# Designing a minibinder against a Collinsella HPr domain-containing protein

The target is an HPr domain-containing protein from Collinsella.

Target sequence: MITISHVILSPQGLHARPIAQLCRCALDHASAIAVATRGNEADARDMVALMGLDARAGDELIITVEGPDEEPCAAAVRELCATAL

Starting binder sequence: SDEQIARDAYEMNVAFLMAIRGIKRARRAYRRSRRLLKRLRREARAGDSPYARRLARELKILLEALDEAFAQVIREKRARGESDDD

Folding the sequences together gives this model.
Amino acid sequence: MITISHVILSPQGLHARPIAQLCRCALDHASAIAVATRGNEADARDMVALMGLDARAGDELIITVEGPDEEPCAAAVRELCATAL
Amino acid sequence: SDEQIARDAYEMNVAFLMAIRGIKRARRAYRRSRRLLKRLRREARAGDSPYARRLARELKILLEALDEAFAQVIREKRARGESDDD
Repeated sequence: MITISHVILSPQGLHARPIAQLCRCALDHASAIAVATRGNEADARDMVALMGLDARAGDELIITVEGPDEEPCAAAVRELCATAL
Repeated sequence: SDEQIARDAYEMNVAFLMAIRGIKRARRAYRRSRRLLKRLRREARAGDSPYARRLARELKILLEALDEAFAQVIREKRARGESDDD
């Protein structure tokens, strides 16, 4: 299991575009991706649940990646966080 | 763009709902998702910031894409012979 901590820098927060990118990442890997913030958690394969986190600039995301391909999966998540969040 | 958001939302919701075995379970997930989006949109529309307005617009797009995705999923599952326990 790999745990990633990221503070959202984008002024738009966790909005539809980065959510779609994260969901695509989850669909492309065998690992499970969970995104947590402010006491709520969502499976990254569920775009609507990610939207429901209502994460904003300055919120800390705790992202857990666990599975047979967790290392390349987590690398992709880190890249997405750095470029879109 | 709003158009890209709609396409992504449609495709992702189709993928999510198609992964659920059975029409009945997919409908339950759809209903749960739809209620969540409606609540979030209602809350965003109560706001008066540029953030709240953009969020409300995106949520409307997501809601419409979810409805279209569910309709397509039902058609595909029926075409494949999936039982909804019907």

All structures and binding outcomes here are computed predictions, not laboratory measurements.

## Helices 1 and 3 of the binder

The starting design is the first reference for comparison. The first variant changes Ile5 to His in binder helix 1, where the isoleucine rests against the target's Ala16. In this model, the edit appears to leave the binder much worse at binding the target. His5 holds no steady contact, the binder shifts, and its Asp8 loses touch with the target's Ala20. A polar ring probably suits the alanine's methyl group less well than an aliphatic side chain does.

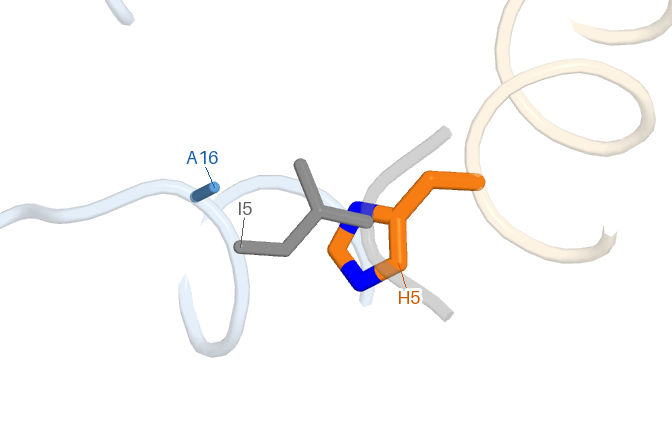
Ile5 to His beside the target's Ala16, with the old side chain in gray, the new one in orange and the target in blue. In every panel, a dashed line is a polar contact in that particular model; a bond that most other predictions lack is treated as absent in the text.

In binder helix 3, Leu59 to Glu replaces a residue that lies against the target's Met51. This edit is predicted to weaken binding to the target. Glu59 finds no lasting partner, likely because a carboxylate prefers water to the greasy surface of a methionine.

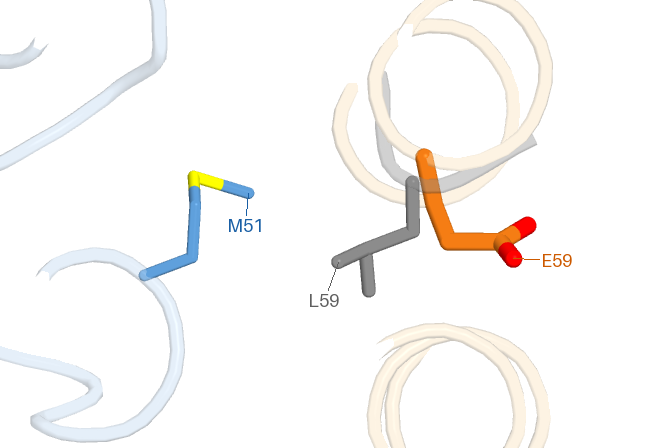
Leu59 to Glu, with the target's Met51.

Glu58 to Leu alters the adjacent binder residue, which touches the target's Ala16 and hydrogen-bonds to its backbone. Under this edit, predicted binding is far worse. The binder can no longer be placed on the target with confidence. A leucine side chain cannot accept a hydrogen bond, so the result suggests that this bond helps position the binder.

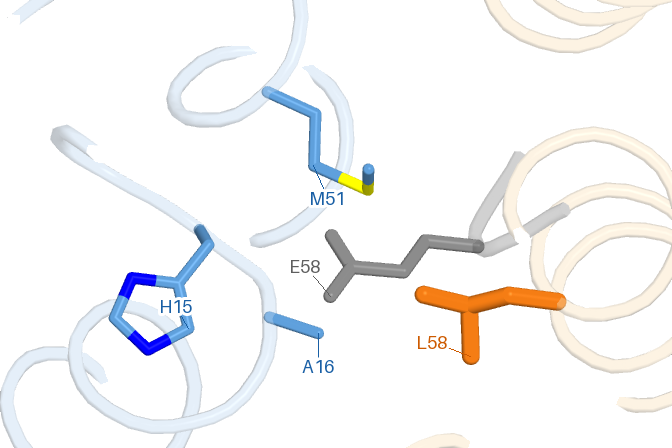
Glu58 to Leu, with the target's His15, Ala16 and Met51.

Back in binder helix 1, Asp8 to Gly changes a residue that touches the target's Ala20 and forms a salt bridge with its Arg24. The modelled binder appears much worse at binding the target, and no reliable arrangement of the complex emerges. Glycine gives up the charge and also tends to destabilize helices, and either effect could contribute.

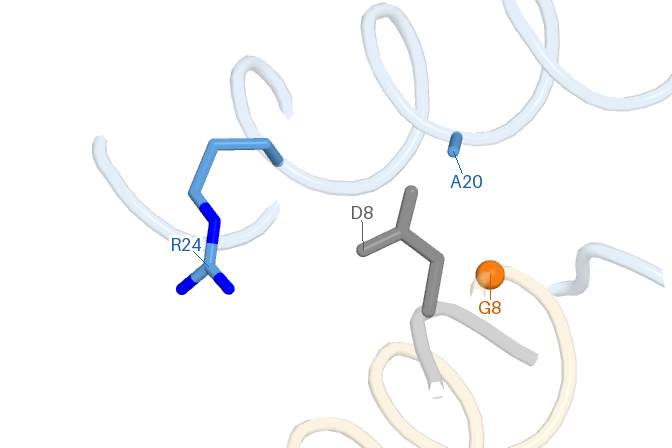
Asp8 to Gly, with the target's Ala20 and Arg24.

Glu58 to Asp returns to the binder glutamate that bonds to the backbone of the target's Ala16. In the prediction, this edit greatly weakens binding. Asp58 still touches Ala16, but the hydrogen bond is gone. Taken with the leucine variant, this suggests that the position needs both an acceptor and enough reach, since aspartate keeps the charge but is one methylene shorter. The starting design remains the reference.

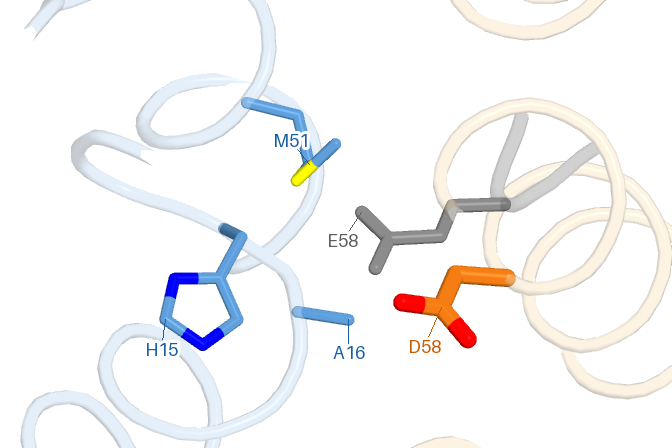
Glu58 to Asp, with the target's His15, Ala16 and Met51.

## Binder helix 2 and the target's Val48 to Gly52

Leu40 to Met changes a residue in binder helix 2 that sits against the target's Met51 and Gly52. Under this edit, computed binding to the target is better. Met40 keeps both contacts and extends to the target's Asp54, while the binder's Arg54 now touches the target's His15. A longer, unbranched side chain may follow this surface more closely while staying nonpolar. This variant becomes the reference.

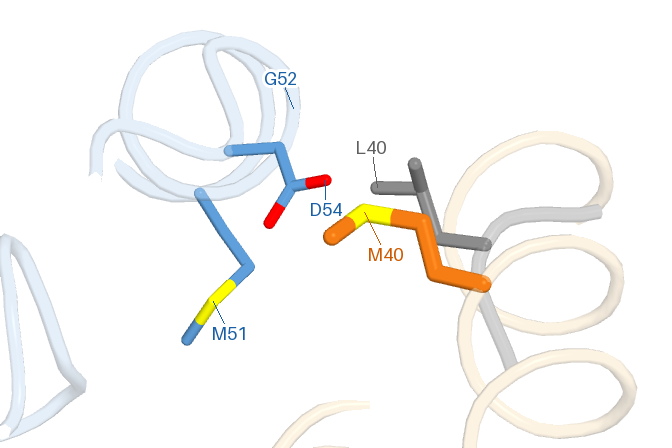
Leu40 to Met, with the target's Met51, Gly52 and Asp54.

One turn earlier in the binder, Leu37 to Ala replaces a side chain that leans on the target's Val48. In this model, the edit appears to leave the binder far worse at binding. Ala37 only grazes Val48. The binder's Leu62 gains contact with that valine, but its Met40 loses the target's Asp54. A lone methyl group probably covers too little of the hydrophobic surface.

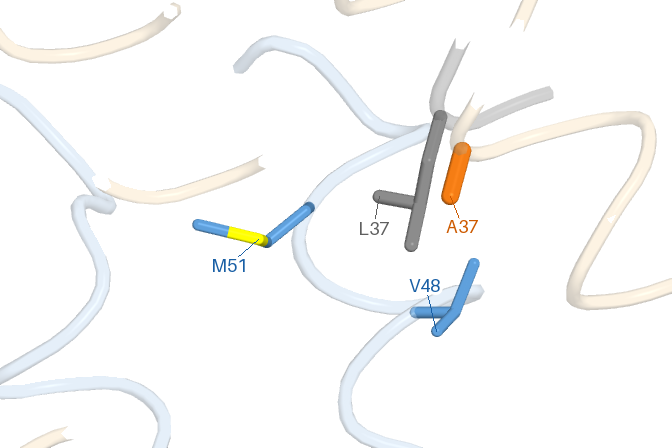
Leu37 to Ala, with the target's Val48 and Met51.

## The target's Arg24 and its Asp46 to Met51 stretch

Glu11 to Lys lies in binder helix 1, where the reference's glutamate forms a salt bridge with the target's Arg24. The edit is expected to weaken binding to the target. Lys11 makes no stable contact. The likely reason is electrostatic: an attractive pair gives way to two positive charges.

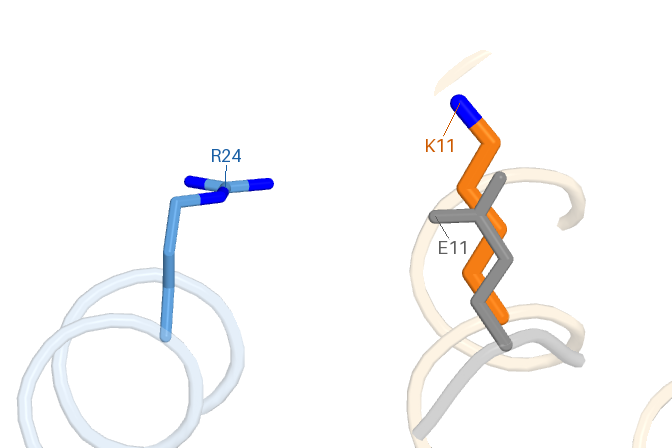
Glu11 to Lys, with the target's Arg24.

In binder helix 3, Leu62 to Thr changes another neighbor of the target's Met51. Under this edit, modelled binding is much worse, and the binder's placement becomes uncertain. Threonine is shorter, partly polar and less suited to a helix, so it may compromise both the hydrophobic contact and the backbone that presents it.

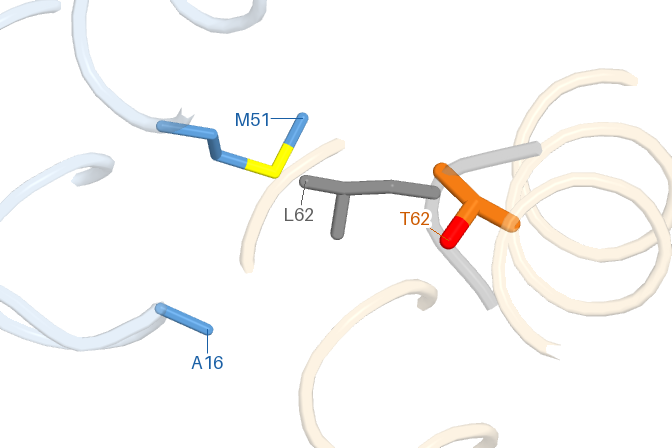
Leu62 to Thr, with the target's Ala16 and Met51.

Ser33 to Phe edits binder helix 2 where the serine meets the target's Val48. In the computed result, the binder appears far worse at binding the target. There is no trustworthy bound structure from which to read new contacts. A plausible explanation is that the two proteins approach too closely here to admit an aromatic ring.

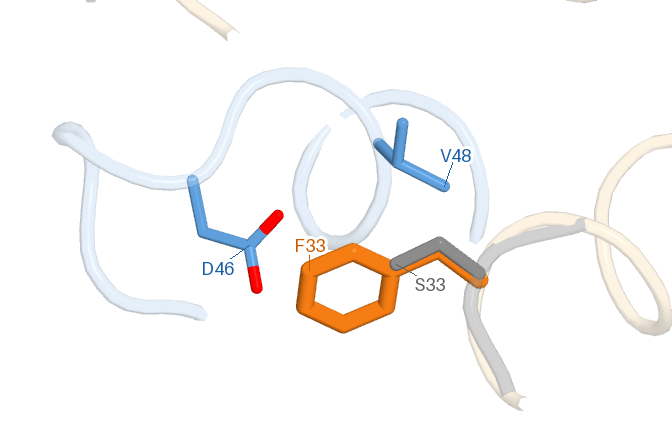
Ser33 to Phe, overlaid on the reference's pose, with the target's Asp46 and Val48.

Phe16 to Lys replaces a ring in binder helix 1 that lies against the target's Asp46 in the reference. This edit sharply weakens predicted binding, and the binder finds no convincing position on the target. Although lysine could in principle pair with aspartate, the ring's broad nonpolar surface may matter more, either at the interface or in holding the binder's own helices together. The reference still carries only Leu40 to Met.

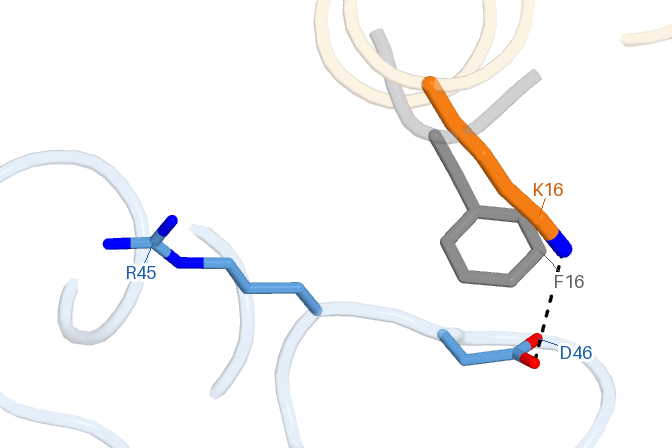
Phe16 to Lys, with the target's Arg45 and Asp46.

## The target's loops and neighboring surfaces

In binder helix 3, Leu55 to Arg changes a residue that just brushes the target's Met51. Under this edit, predicted binding is better. Arg55 hydrogen-bonds to the backbone of Met51 and lies against the target's Asp54, with which it forms a salt bridge. Elsewhere, the binder's Leu62 gains the target's Met47, while binder residues Met12, Leu36 and Met40 lose the target's Ala20, Gly52 and Asp54, respectively. Arginine's length and positive, hydrogen-bonding tip probably engage polar groups that leucine leaves unused, outweighing those losses. The new reference carries both Met40 and Arg55.

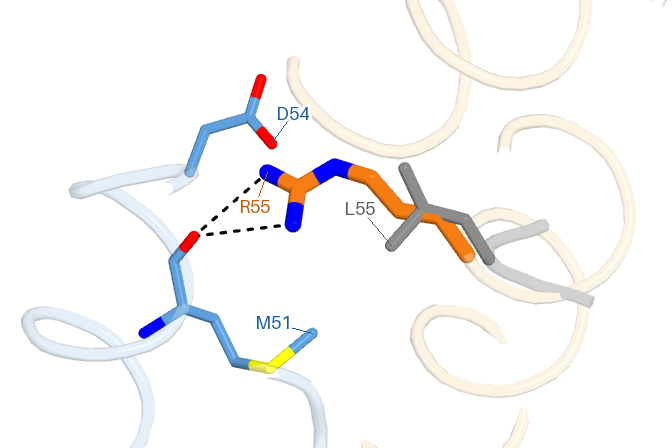
Leu55 to Arg, with the target's Met51 and Asp54.

Next door in the binder, Arg54 to Asn replaces a side chain that rests on the target's loop residue Gln12. In this model, the edit appears to leave the binder no better or worse at binding. Asn54 hydrogen-bonds to Gln12, perhaps exchanging one modest interaction for another. The reference keeps Arg54.

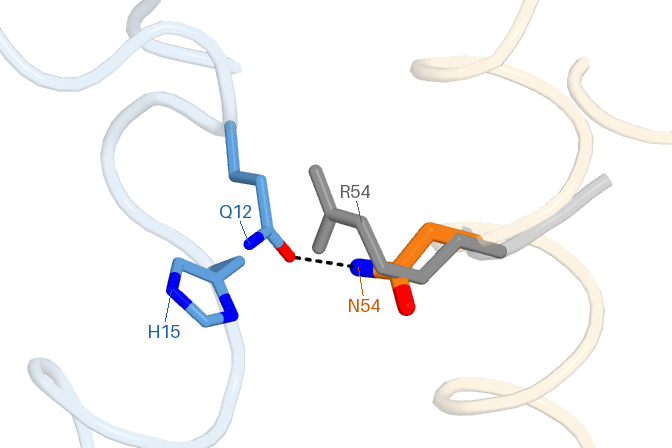
Arg54 to Asn, with the target's Gln12 and His15.

Ser33 to Leu revisits the binder serine beside the target's Val48. The edit is computed to weaken binding greatly. Leu33 still touches Val48, but the binder's Ala15 loses the target's Leu27, and the binder's Arg54 loses the target's Gln12. As with phenylalanine, bulk is the likely problem: a large side chain at this spot may push other parts of the interface apart.

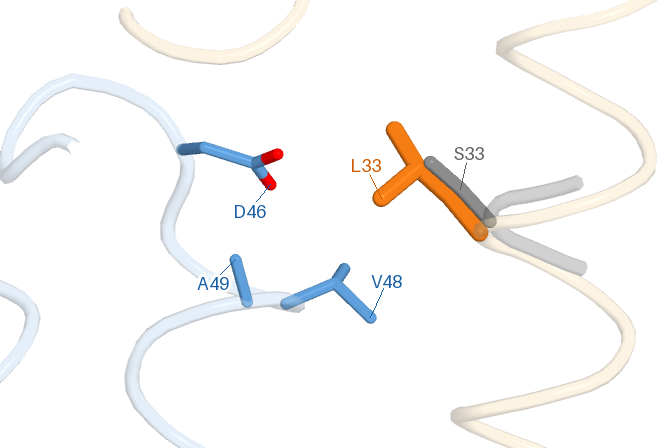
Ser33 to Leu, with the target's Asp46, Val48 and Ala49.

Tyr51 to Arg changes a residue in binder helix 3 that hydrogen-bonds to the target's Asp54 and lies against its Arg56. Under this edit, modelled binding is essentially unaffected. Arg51 forms a salt bridge with Asp54 and still touches Arg56, which brings two positive charges close together. Attraction and repulsion may roughly cancel, and the reference keeps Tyr51.

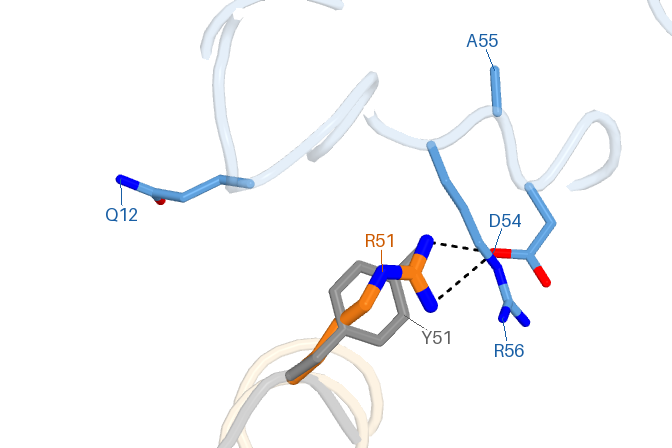
Tyr51 to Arg, with the target's Gln12, Asp54, Ala55 and Arg56.

## Around the target's Ala16, Met47 and Val48

In binder helix 1, Asn13 to Lys replaces a residue in only faint contact with the target's Val48. In the prediction, the binder appears much worse at binding the target. Lys13 skims the target's Asp46 and Val48 without forming a salt bridge. The binder's Leu36 gains Val48, while its Leu62 loses the target's Met47. These small changes do not readily explain so large an effect.

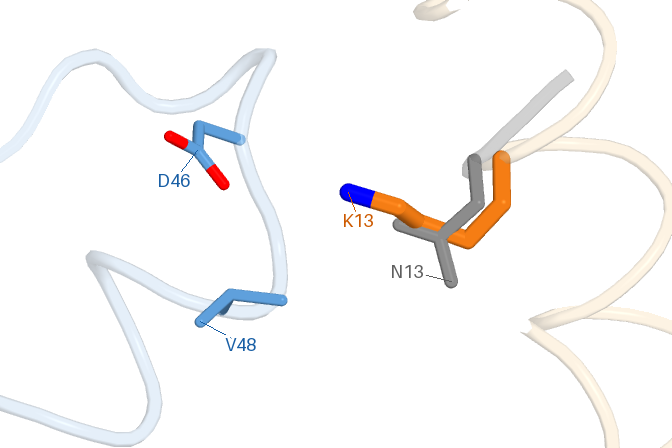
Asn13 to Lys, with the target's Asp46 and Val48.

Ile5 to Lys returns to the binder isoleucine on the target's Ala16. This edit is predicted to weaken binding. Lys5 keeps the contact with Ala16, but the binder's Asp8 loses its salt bridge with the target's Arg24. Lysine's aliphatic stem may stand in for isoleucine better than histidine's ring does, while its charge may disturb the nearby ion pair.

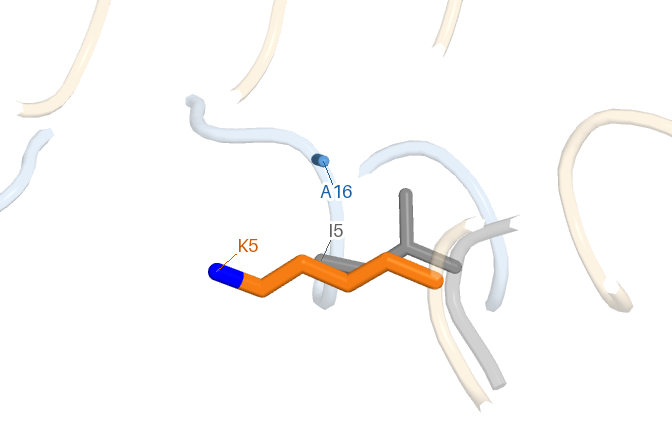
Ile5 to Lys, with the target's Ala16.

Leu62 to Met changes a binder residue that now touches both Met47 and Met51 of the target. Under this edit, computed binding is about the same. Met62 preserves both contacts. Read alongside the threonine variant, this suggests that size and nonpolar character matter more here than exact shape. The reference keeps Leu62.

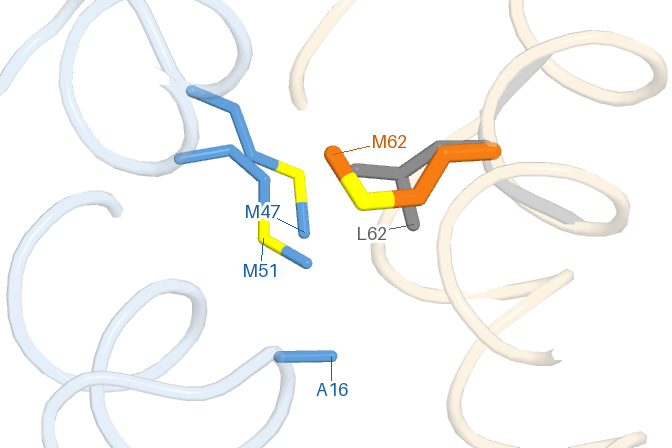
Leu62 to Met, with the target's Ala16, Met47 and Met51.

## The interface as a whole

The best design carries Leu40 to Met and Leu55 to Arg. It is predicted to bind far better than the starting design, and its interface is modelled with confidence.

Final binder sequence: SDEQIARDAYEMNVAFLMAIRGIKRARRAYRRSRRLLKRMRREARAGDSPYARRRARELKILLEALDEAFAQVIREKRARGESDDD

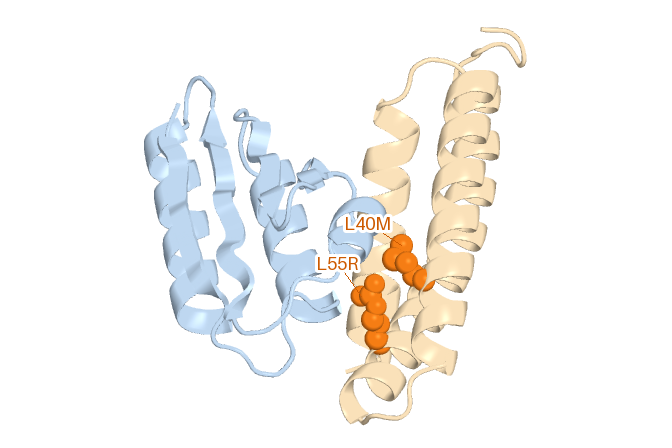
The final complex, with the target in pale blue, the binder in pale orange and the changed side chains, Met40 and Arg55, as orange spheres.

The predictions favor a binder that covers the target's Met47, Val48 and Met51 with sizeable nonpolar side chains: Leu37, Met40, Leu59 and either leucine or methionine at position 62. The binder's Ala9 and Met12 also meet this patch, though no variant tests them. Nearby, aliphatic Ile5 is favored against the target's Ala16, aromatic Phe16 against its Asp46, and small Ser33 against its Val48.

Around that core, the predictions favor polar side chains with matching charge and sufficient reach. The binder's Asp8 and Glu11 pair with the target's Arg24. The binder's Glu58 bonds to the target's His15 and Ala16 backbone, and the binder's Arg55 engages the target's Asp54 and Met51 backbone. Binder positions 51 and 54 each tolerate the polar alternative tried.

The predictions disfavor shrinking the nonpolar side chains or making them polar, adding bulk at binder position 33, shortening Glu58, removing the acidic groups, and placing lysine at binder positions 5, 11, 13 or 16.